# Editing a nanobody against a Burkholderia DUF2185 protein

An aspartate in a loop is the landmark of this site on the DUF2185 domain-containing protein from Burkholderia. The starting nanobody meets it with a tyrosine, a methionine and a tryptophan, and also covers a neighbouring patch of largely nonpolar strand residues. All structures and outcomes here are computed by a structural model: plausible, but not verified by measurement.

Target sequence: MATREWPFPDPQNVAVIADKRILQGQDWIAYVSHDRDDGMWQFHANRTEPLNENDASVVSLKNVTDIDSTVFALSNLPVGWHAWRSSRNSEWKTAENKDC

Starting nanobody: QVQLVESGGGLVQPGGSLRLSCAASGFTSNFFLVNWYRQVPGQGLEWVTSIASGGTTFYADSVKGRFTVSRDNPKSTVSLQMNSLKPEDTGVYYCMAFFSGDPLRPHWGQGTQVTVSS

The predicted pose of the binder on its target:
């Protein structure tokens, strides 16, 4: 059995930004960005409004994957790309984020 | 306009210590998240440590136990205490910050050189 189960190039304990509703179990991850300039990961709920400081929290990447293992499919998402889906059970659609 | 300035770099022998500072100016809100990265010769940019607005700290395994990140919000300053320095810690250290007023917009410092050599 392989000793490494972590597929991201980022360490498990790296700080990432996530919507509090995801962290509280009140929503699902609808949009993910892997930011070009800083390599940050952002995990957004299914919102129609931009994420603001009252909605955002900082946690480890491992915390996010523990909450929703479907994000492991994005372990190879390059910096400067983003991903979205229409439901928790849908496959991720990905593209380069030209606005990044 | 927000600006970040790193300071405290220099030349130190293996086993020595340095204290880096990241000072913010021109901002109207508190730090939301501060990251330290380093550019090590022959390698890409490497994440070193983070400190969040609530005081939670995050460390790369390579620096855990040797480096301590802390903040002084009234002075708009984040510090990185680096102890037991090794030659592999040599590089340019950058702070990058998100501020509470616009917590998804990063701001970068220009970097400070750390050299660990006998």
């Amino acid at each position: 059995m392989a000793t490494r189960e972590w597929p991201f190039p980022d360490p498990q304990n790296v700080a990432v930004i996530a919507d509090k509703r995801i962290l509280q179990g009140q929503d699902w991850i609808a949009y993910v960005s892997h930011d070009r300039d800083d390599g940050m990961w952002q995990f957004h709920a299914n919102r129609t409004e931009p994420l603001n400081e009252n909605d955002a929290s900082v946690v480890s990447l491992k915390n996010v994957t523990d909450i929703d293992s479907t994000v492991f499919a994005l372990s190879n998402l390059p910096v400067g790309w983003h991903a979205w889906r229409s439901s928790r059970n849908s496959e991720w659609k990905t593209a380069e984020n030209k606005d990044c | 306009q927000v600006q970040l300035v790193e300071s405290g770099g220099g030349l130190v022998q293996p086993g020595g210590s340095l204290r880096l500072s990241c000072a913010a100016s021109g901002f109207t809100s508190n730090f939301f998240l501060v990251n330290w990265y380093r550019q090590v010769p022959g390698q890409g940019l490497e994440w070193v440590t983070s400190i969040a607005s609530g005081g939670t700290t995050f460390y790369a395994d390579s620096v855990k136990g040797r480096f301590t990140v802390s903040r002084d919000n009234p002075k708009s300053t984040v510090s990185l205490q680096m102890n037991s320095l090794k030659p592999e810690d040599t590089g340019v250290y950058y702070c990058m910050a998100f501020f509470s007023g616009d917590p998804l917009r990063p701001h970068w410092g220009q970097g400070t050189q750390v050299t660990v050599s006998s």

Residues are numbered sequentially along each chain, not by an antibody scheme. The landmark is the target's Asp38. Each mutant is made from, and compared with, the best design so far, called the incumbent.

1. Gly54→Ser/Leu104→Thr is expected to enhance affinity. Binder position 54, in CDR2, makes no steady contact as either glycine or serine. In CDR3, Leu104 rests on the target's Leu51, and threonine keeps that contact while adding the target's Gln42. A small side chain with both a methyl and a hydroxyl may suit these mixed neighbours, though neither edit is tested alone. The binder's Leu33 also loses touch with the target's Met40. Both edits are carried forward.

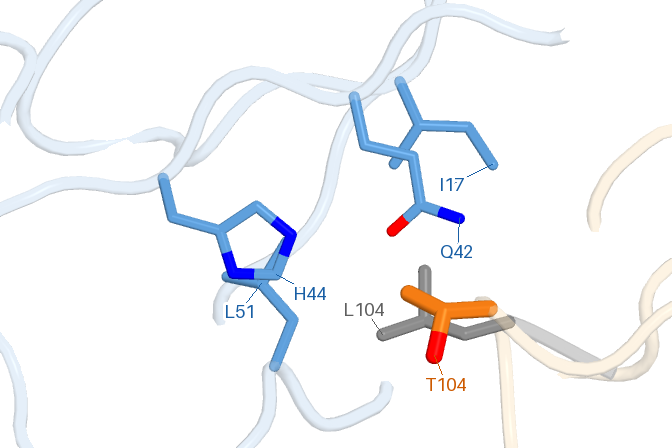
Leu104→Thr, with the old side chain in gray, the new one in orange and the target's Ile17, Gln42, His44 and Leu51 in blue. In every panel, a dashed line is a polar contact in that particular model; the text follows the consensus of the predictions, so the two can differ.

2. With Phe58→Val/Phe98→Arg, predicted affinity is much lower. The binder's Phe58, in CDR2, lies across the target's Ala15, Val58, Val59 and Ser60, whereas valine only grazes Asn13 and Ala15. In CDR3, arginine keeps Phe98's contacts with the target's Ile17 and Met40 and adds salt bridges to Asp35 and Asp38. The lost ring at position 58 may outweigh those bridges, but the pairing leaves each edit's share unknown.

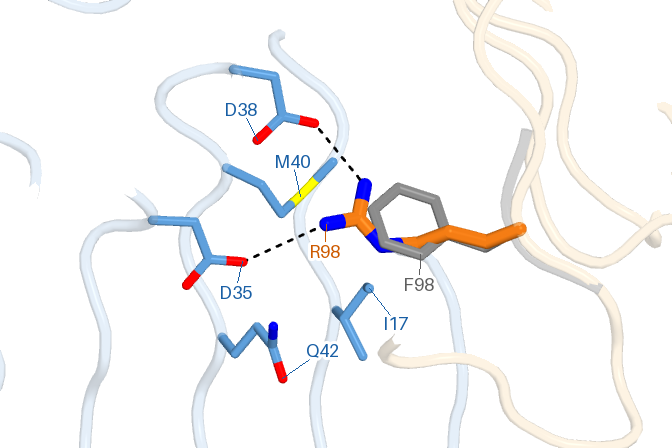
Phe98→Arg beside the target's Ile17, Asp35, Asp38, Met40 and Gln42.

3. Phe32→Arg/Pro103→Ile scores far below the incumbent. In the incumbent, Phe32 of CDR1 covers the target's Ile17, Ala56, Ser57 and Val58, and Pro103 of CDR3 touches the target's Asn52. The mutant cannot be placed reliably, so its contacts are unknown. A charged group seems a poor match for the mostly nonpolar surface under Phe32, although this mutant alone cannot separate the edits.

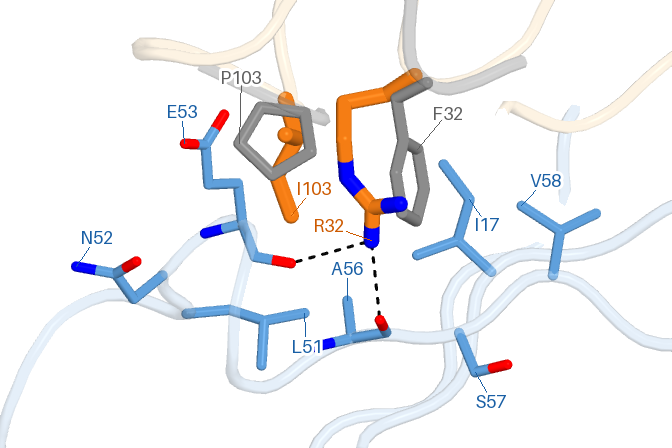
Phe32→Arg/Pro103→Ile near the target's Ile17, Leu51, Asn52, Glu53, Ala56, Ser57 and Val58.

4. Phe98→Glu is predicted to be very harmful. The edit removes the ring that lies against the target's Ile17 and Met40, and the model finds no convincing arrangement for the complex. It also brings a negative charge near the target's Asp35 and Asp38, so repulsion is a likely cause.

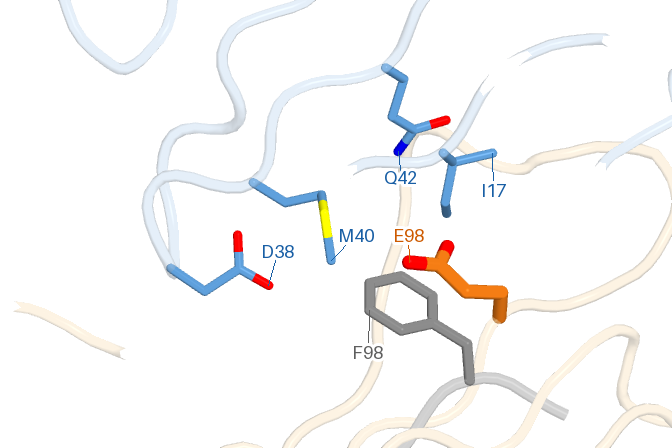
Phe98→Glu with the target's Ile17, Asp38, Met40 and Gln42.

5. For Phe58→Ser, predicted binding is greatly reduced. Serine merely brushes the target's Asn13 and Ala15, giving up the ring's contacts with Val58, Val59 and Ser60. The binder's Leu33 trades the target's Ile17 for Ala15 and Met40, apparently to little benefit. A short polar side chain probably leaves too much of this strand surface uncovered.

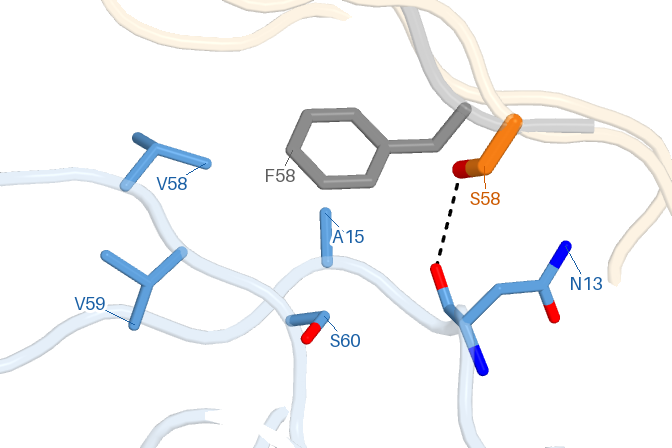
Phe58→Ser facing the target's Asn13, Ala15, Val58, Val59 and Ser60.

6. Phe32→Ile is expected to reduce affinity sharply. Isoleucine is hydrophobic too, yet the mutant's position on the target becomes uncertain. This suggests that being nonpolar is not enough here: a broad, flat ring may span the target's Ile17, Ala56, Ser57 and Val58 in a way that a shorter, branched chain cannot.

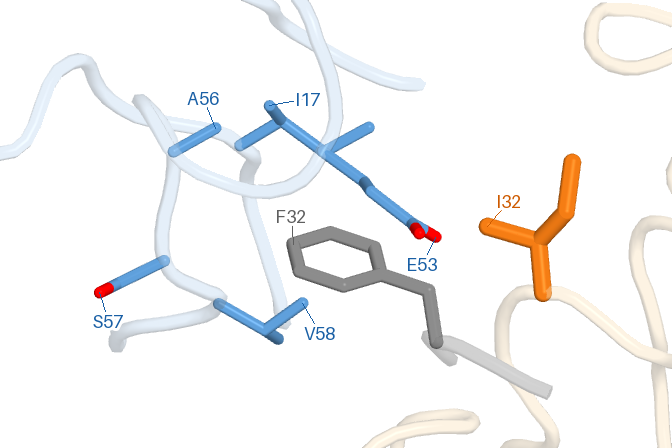
Phe32→Ile among the target's Ile17, Glu53, Ala56, Ser57 and Val58.

7. Predicted affinity is far lower with Phe32→Ile/Ser100→Glu. The incumbent's Ser100, in CDR3, touches the target's Glu53, so glutamate could set like charges side by side, but there is no dependable model of the complex in which to check. Since Phe32→Ile causes a large predicted loss unaided, the effect of the glutamate remains unknown.

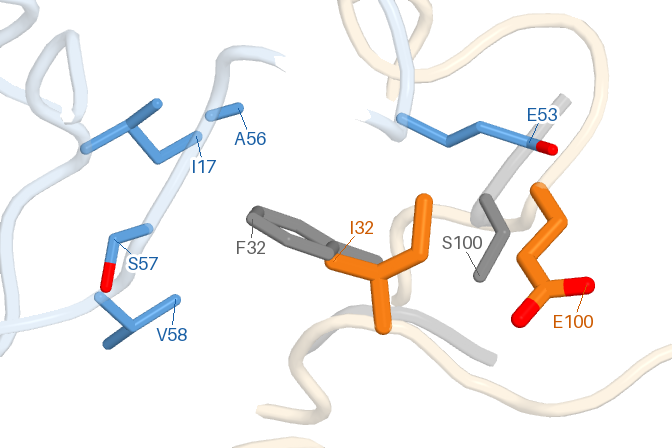
Phe32→Ile/Ser100→Glu laid onto the incumbent's pose, with the target's Ile17, Glu53, Ala56, Ser57 and Val58.

8. The mutant carrying Leu33→Thr scores far below the incumbent. The binder's Leu33, in CDR1, sits against the target's Ile17 and Val58, and with threonine no trustworthy binding mode emerges. Threonine is shorter and partly polar, so it plausibly fails to fill this hydrophobic spot and may bury a hydroxyl without a partner.

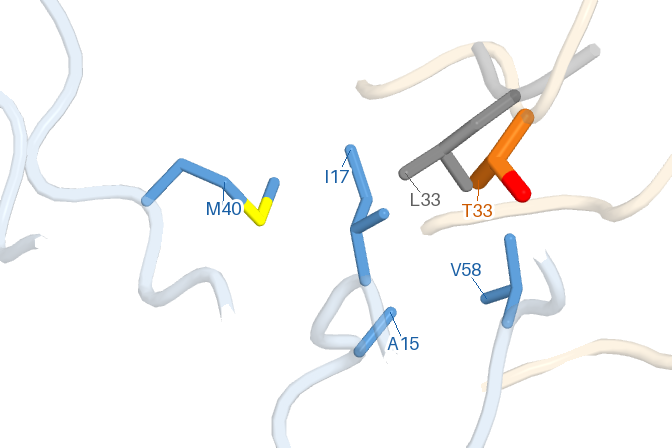
Leu33→Thr laid onto the incumbent's pose, beside the target's Ala15, Ile17, Met40 and Val58.

9. Phe32→Arg/Pro103→Tyr is predicted to be strongly harmful. The ring over the target's Ile17 and Val58 is removed again, while a bulky tyrosine replaces the proline next to the target's Asn52. The model does not settle on a placement. Every mutant lacking Phe32 has behaved this way, so the result says little about tyrosine at position 103.

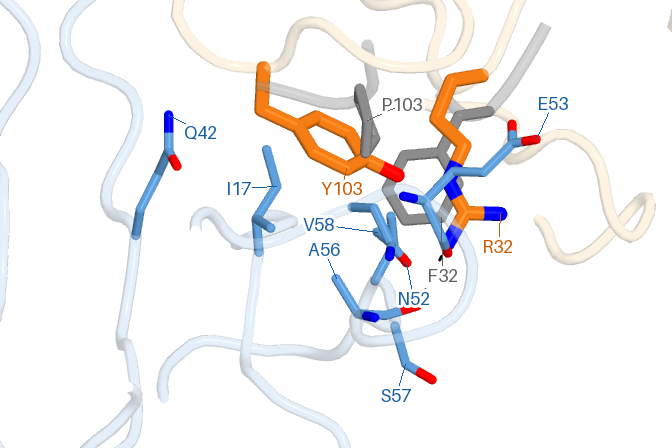
Phe32→Arg/Pro103→Tyr with the target's Ile17, Gln42, Asn52, Glu53, Ala56, Ser57 and Val58.

10. With Phe58→Ile, predicted binding is markedly reduced. Isoleucine does make contact with the target's Asn13 and Ala15, but it misses Val58, Val59 and Ser60. As at binder position 32, an aliphatic side chain seems unable to supply the reach and flat face of phenylalanine.

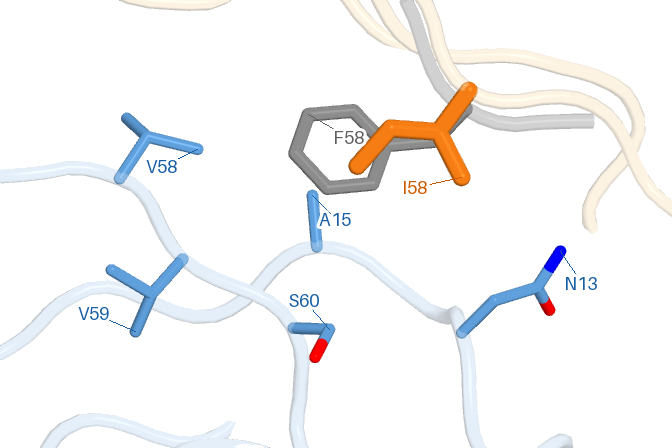
Phe58→Ile against the target's Asn13, Ala15, Val58, Val59 and Ser60.

11. Pro103→Ile is expected to enhance affinity. Isoleucine retains proline's contact with the target's Asn52 and extends to Glu53. That glutamate also gains a contact with the binder's Phe32 and a hydrogen bond to the backbone of Gly101, while Phe32 lets go of the target's Ser57 and Thr104 of Gln42. Replacing the rigid proline with a larger nonpolar residue may let CDR3 settle against this target loop. The result also points to Phe32→Arg as the harmful edit in mutant 3. Ile103 is carried forward.

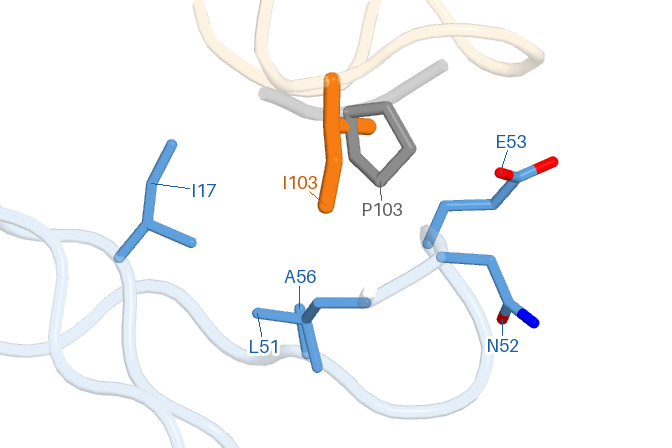
Pro103→Ile near the target's Ile17, Leu51, Asn52, Glu53 and Ala56.

12. Predicted affinity falls steeply with Phe58→Ala. The remaining methyl group makes only glancing contact with the target's Asn13, and none with Ala15, Val58, Val59 or Ser60. Because alanine adds neither charge nor a polar group, this is the most direct sign that the ring itself contributes.

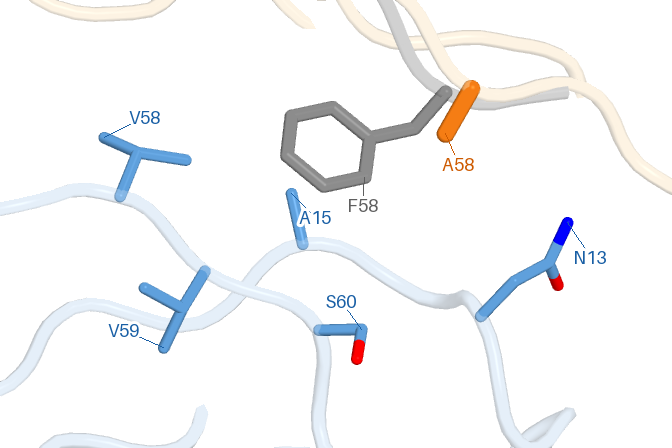
Phe58→Ala opposite the target's Asn13, Ala15, Val58, Val59 and Ser60.

13. Phe58→Arg scores far below the incumbent. Arginine is long enough to touch the target's Ala15 and Val59, and the binder's Leu33 picks up Ala15 as well. However, the contacts with the target's Val58 and Ser60 are gone, and the charge forms no salt bridge. Length alone does not appear to replace the aromatic surface.

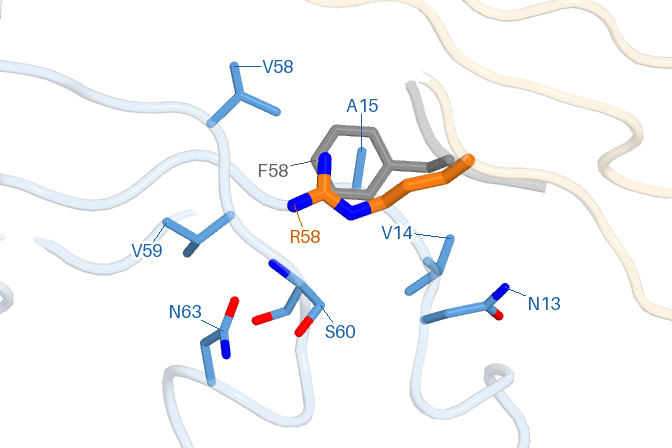
Phe58→Arg with the target's Asn13, Val14, Ala15, Val58, Val59, Ser60 and Asn63.

14. Ile103→Arg is expected to reduce affinity substantially. Arginine still touches the target's Glu53 and hydrogen-bonds to the backbone of Glu53 and Ala56, but it leaves Asn52, and the nanobody shifts on the target. The binder's Phe32 and Ser100 lose their contacts with Glu53, and Gly101 loses its hydrogen bond. The new bonds seem to come at the expense of the surrounding fit.

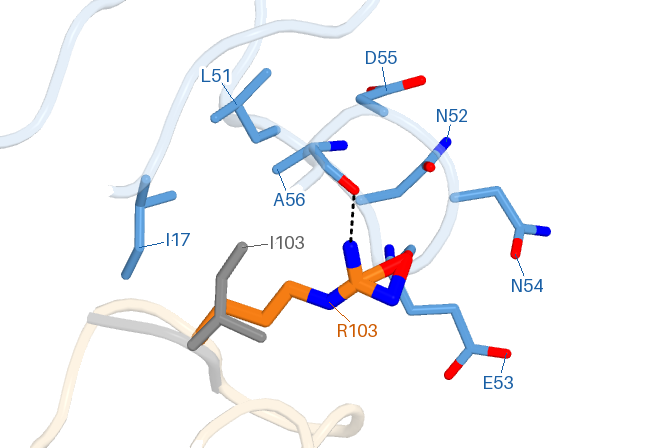
Ile103→Arg beside the target's Ile17, Leu51, Asn52, Glu53, Asn54, Asp55 and Ala56.

15. For Asn35→Val/Ile103→Asp, predicted binding is severely reduced. The incumbent's Asn35, in CDR1, only just reaches the target's Met40, while Ile103 lies against Asn52 and Glu53. No credible placement is found for the mutant. Aspartate might be repelled by the target's Glu53, and valine might disturb the nanobody's own packing, but the two effects cannot be told apart.

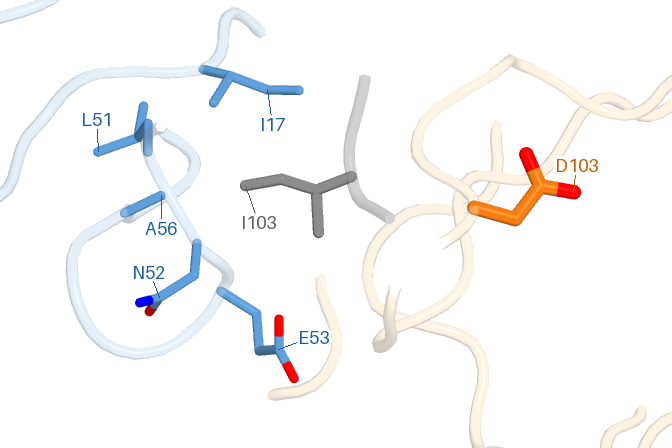
Ile103→Asp laid onto the incumbent's pose, with the target's Ile17, Leu51, Asn52, Glu53 and Ala56.

16. Phe98→Lys is predicted to be helpful. Lysine gives up the ring's contacts with the target's Ile17 and Met40 and forms a salt bridge with Asp38. Elsewhere in CDR3, Thr104 regains the target's Gln42 and Pro106 meets its Asp37. Given the opposite result with glutamate, charge complementarity is the likely explanation. Arginine also formed salt bridges here in mutant 2, but its effect was confounded by the loss of Phe58. Lys98 is carried forward.

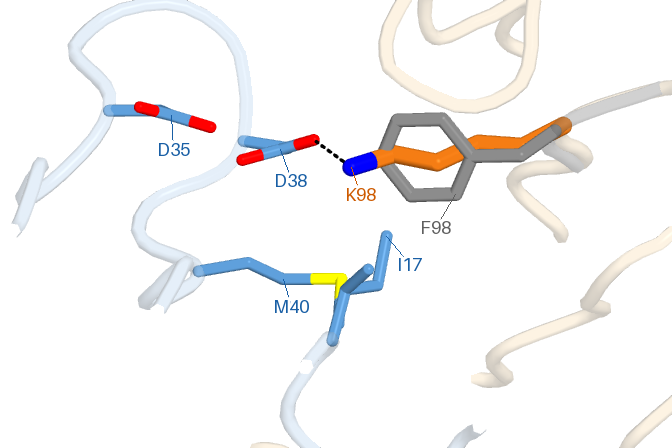
Phe98→Lys with the target's Ile17, Asp35, Asp38 and Met40.

Mutant 16 is the best design overall, combining Gly54→Ser/Phe98→Lys/Pro103→Ile/Leu104→Thr. Its interface is modelled with confidence, and its predicted affinity is far higher than that of the starting nanobody.

Final nanobody: QVQLVESGGGLVQPGGSLRLSCAASGFTSNFFLVNWYRQVPGQGLEWVTSIASSGTTFYADSVKGRFTVSRDNPKSTVSLQMNSLKPEDTGVYYCMAKFSGDITRPHWGQGTQVTVSS

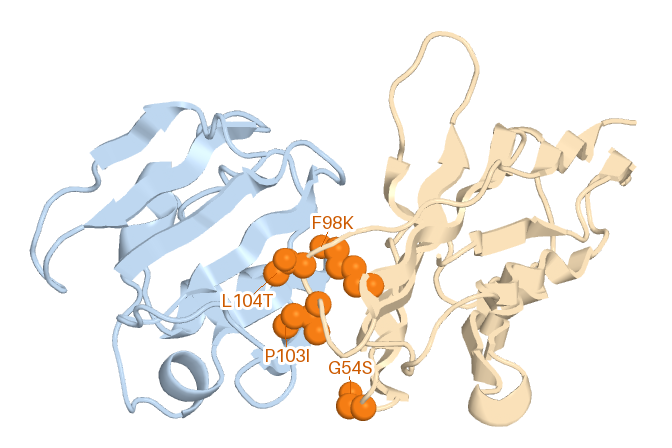
The whole final complex, with the target in pale blue, the binder in pale orange and the side chains that differ from the start as orange spheres.

On the target's strands, the predictions favor broad hydrophobic coverage. The binder's Phe32 lies over Ile17, Ala56 and Val58, its Leu33 against Met40 and Val58, and its Phe58 across Ala15 and Val58 to Ser60. Every mutant that replaces one of these binder residues has much lower predicted affinity, even when the replacement is hydrophobic.

At the target's loops, the predictions favor lysine at binder position 98, paired with Asp38, and isoleucine at 103, against Leu51, Asn52 and Glu53. Thr104 beside the target's Gln42 is compatible with this arrangement, although its benefit is not separated from that of Ser54. The binder's Tyr37, Met96 and Trp108 around Asp38, and its Trp47 and Tyr59 at Asn13, persist in the final model but are never varied.

The changes to avoid, by these predictions, are losing the ring at binder position 32 or 58, a shorter polar residue at 33, a negative charge at 98 and arginine at 103. This target appears to reward a positive charge beside its loop aspartate, with the nonpolar packing on its strands left largely intact.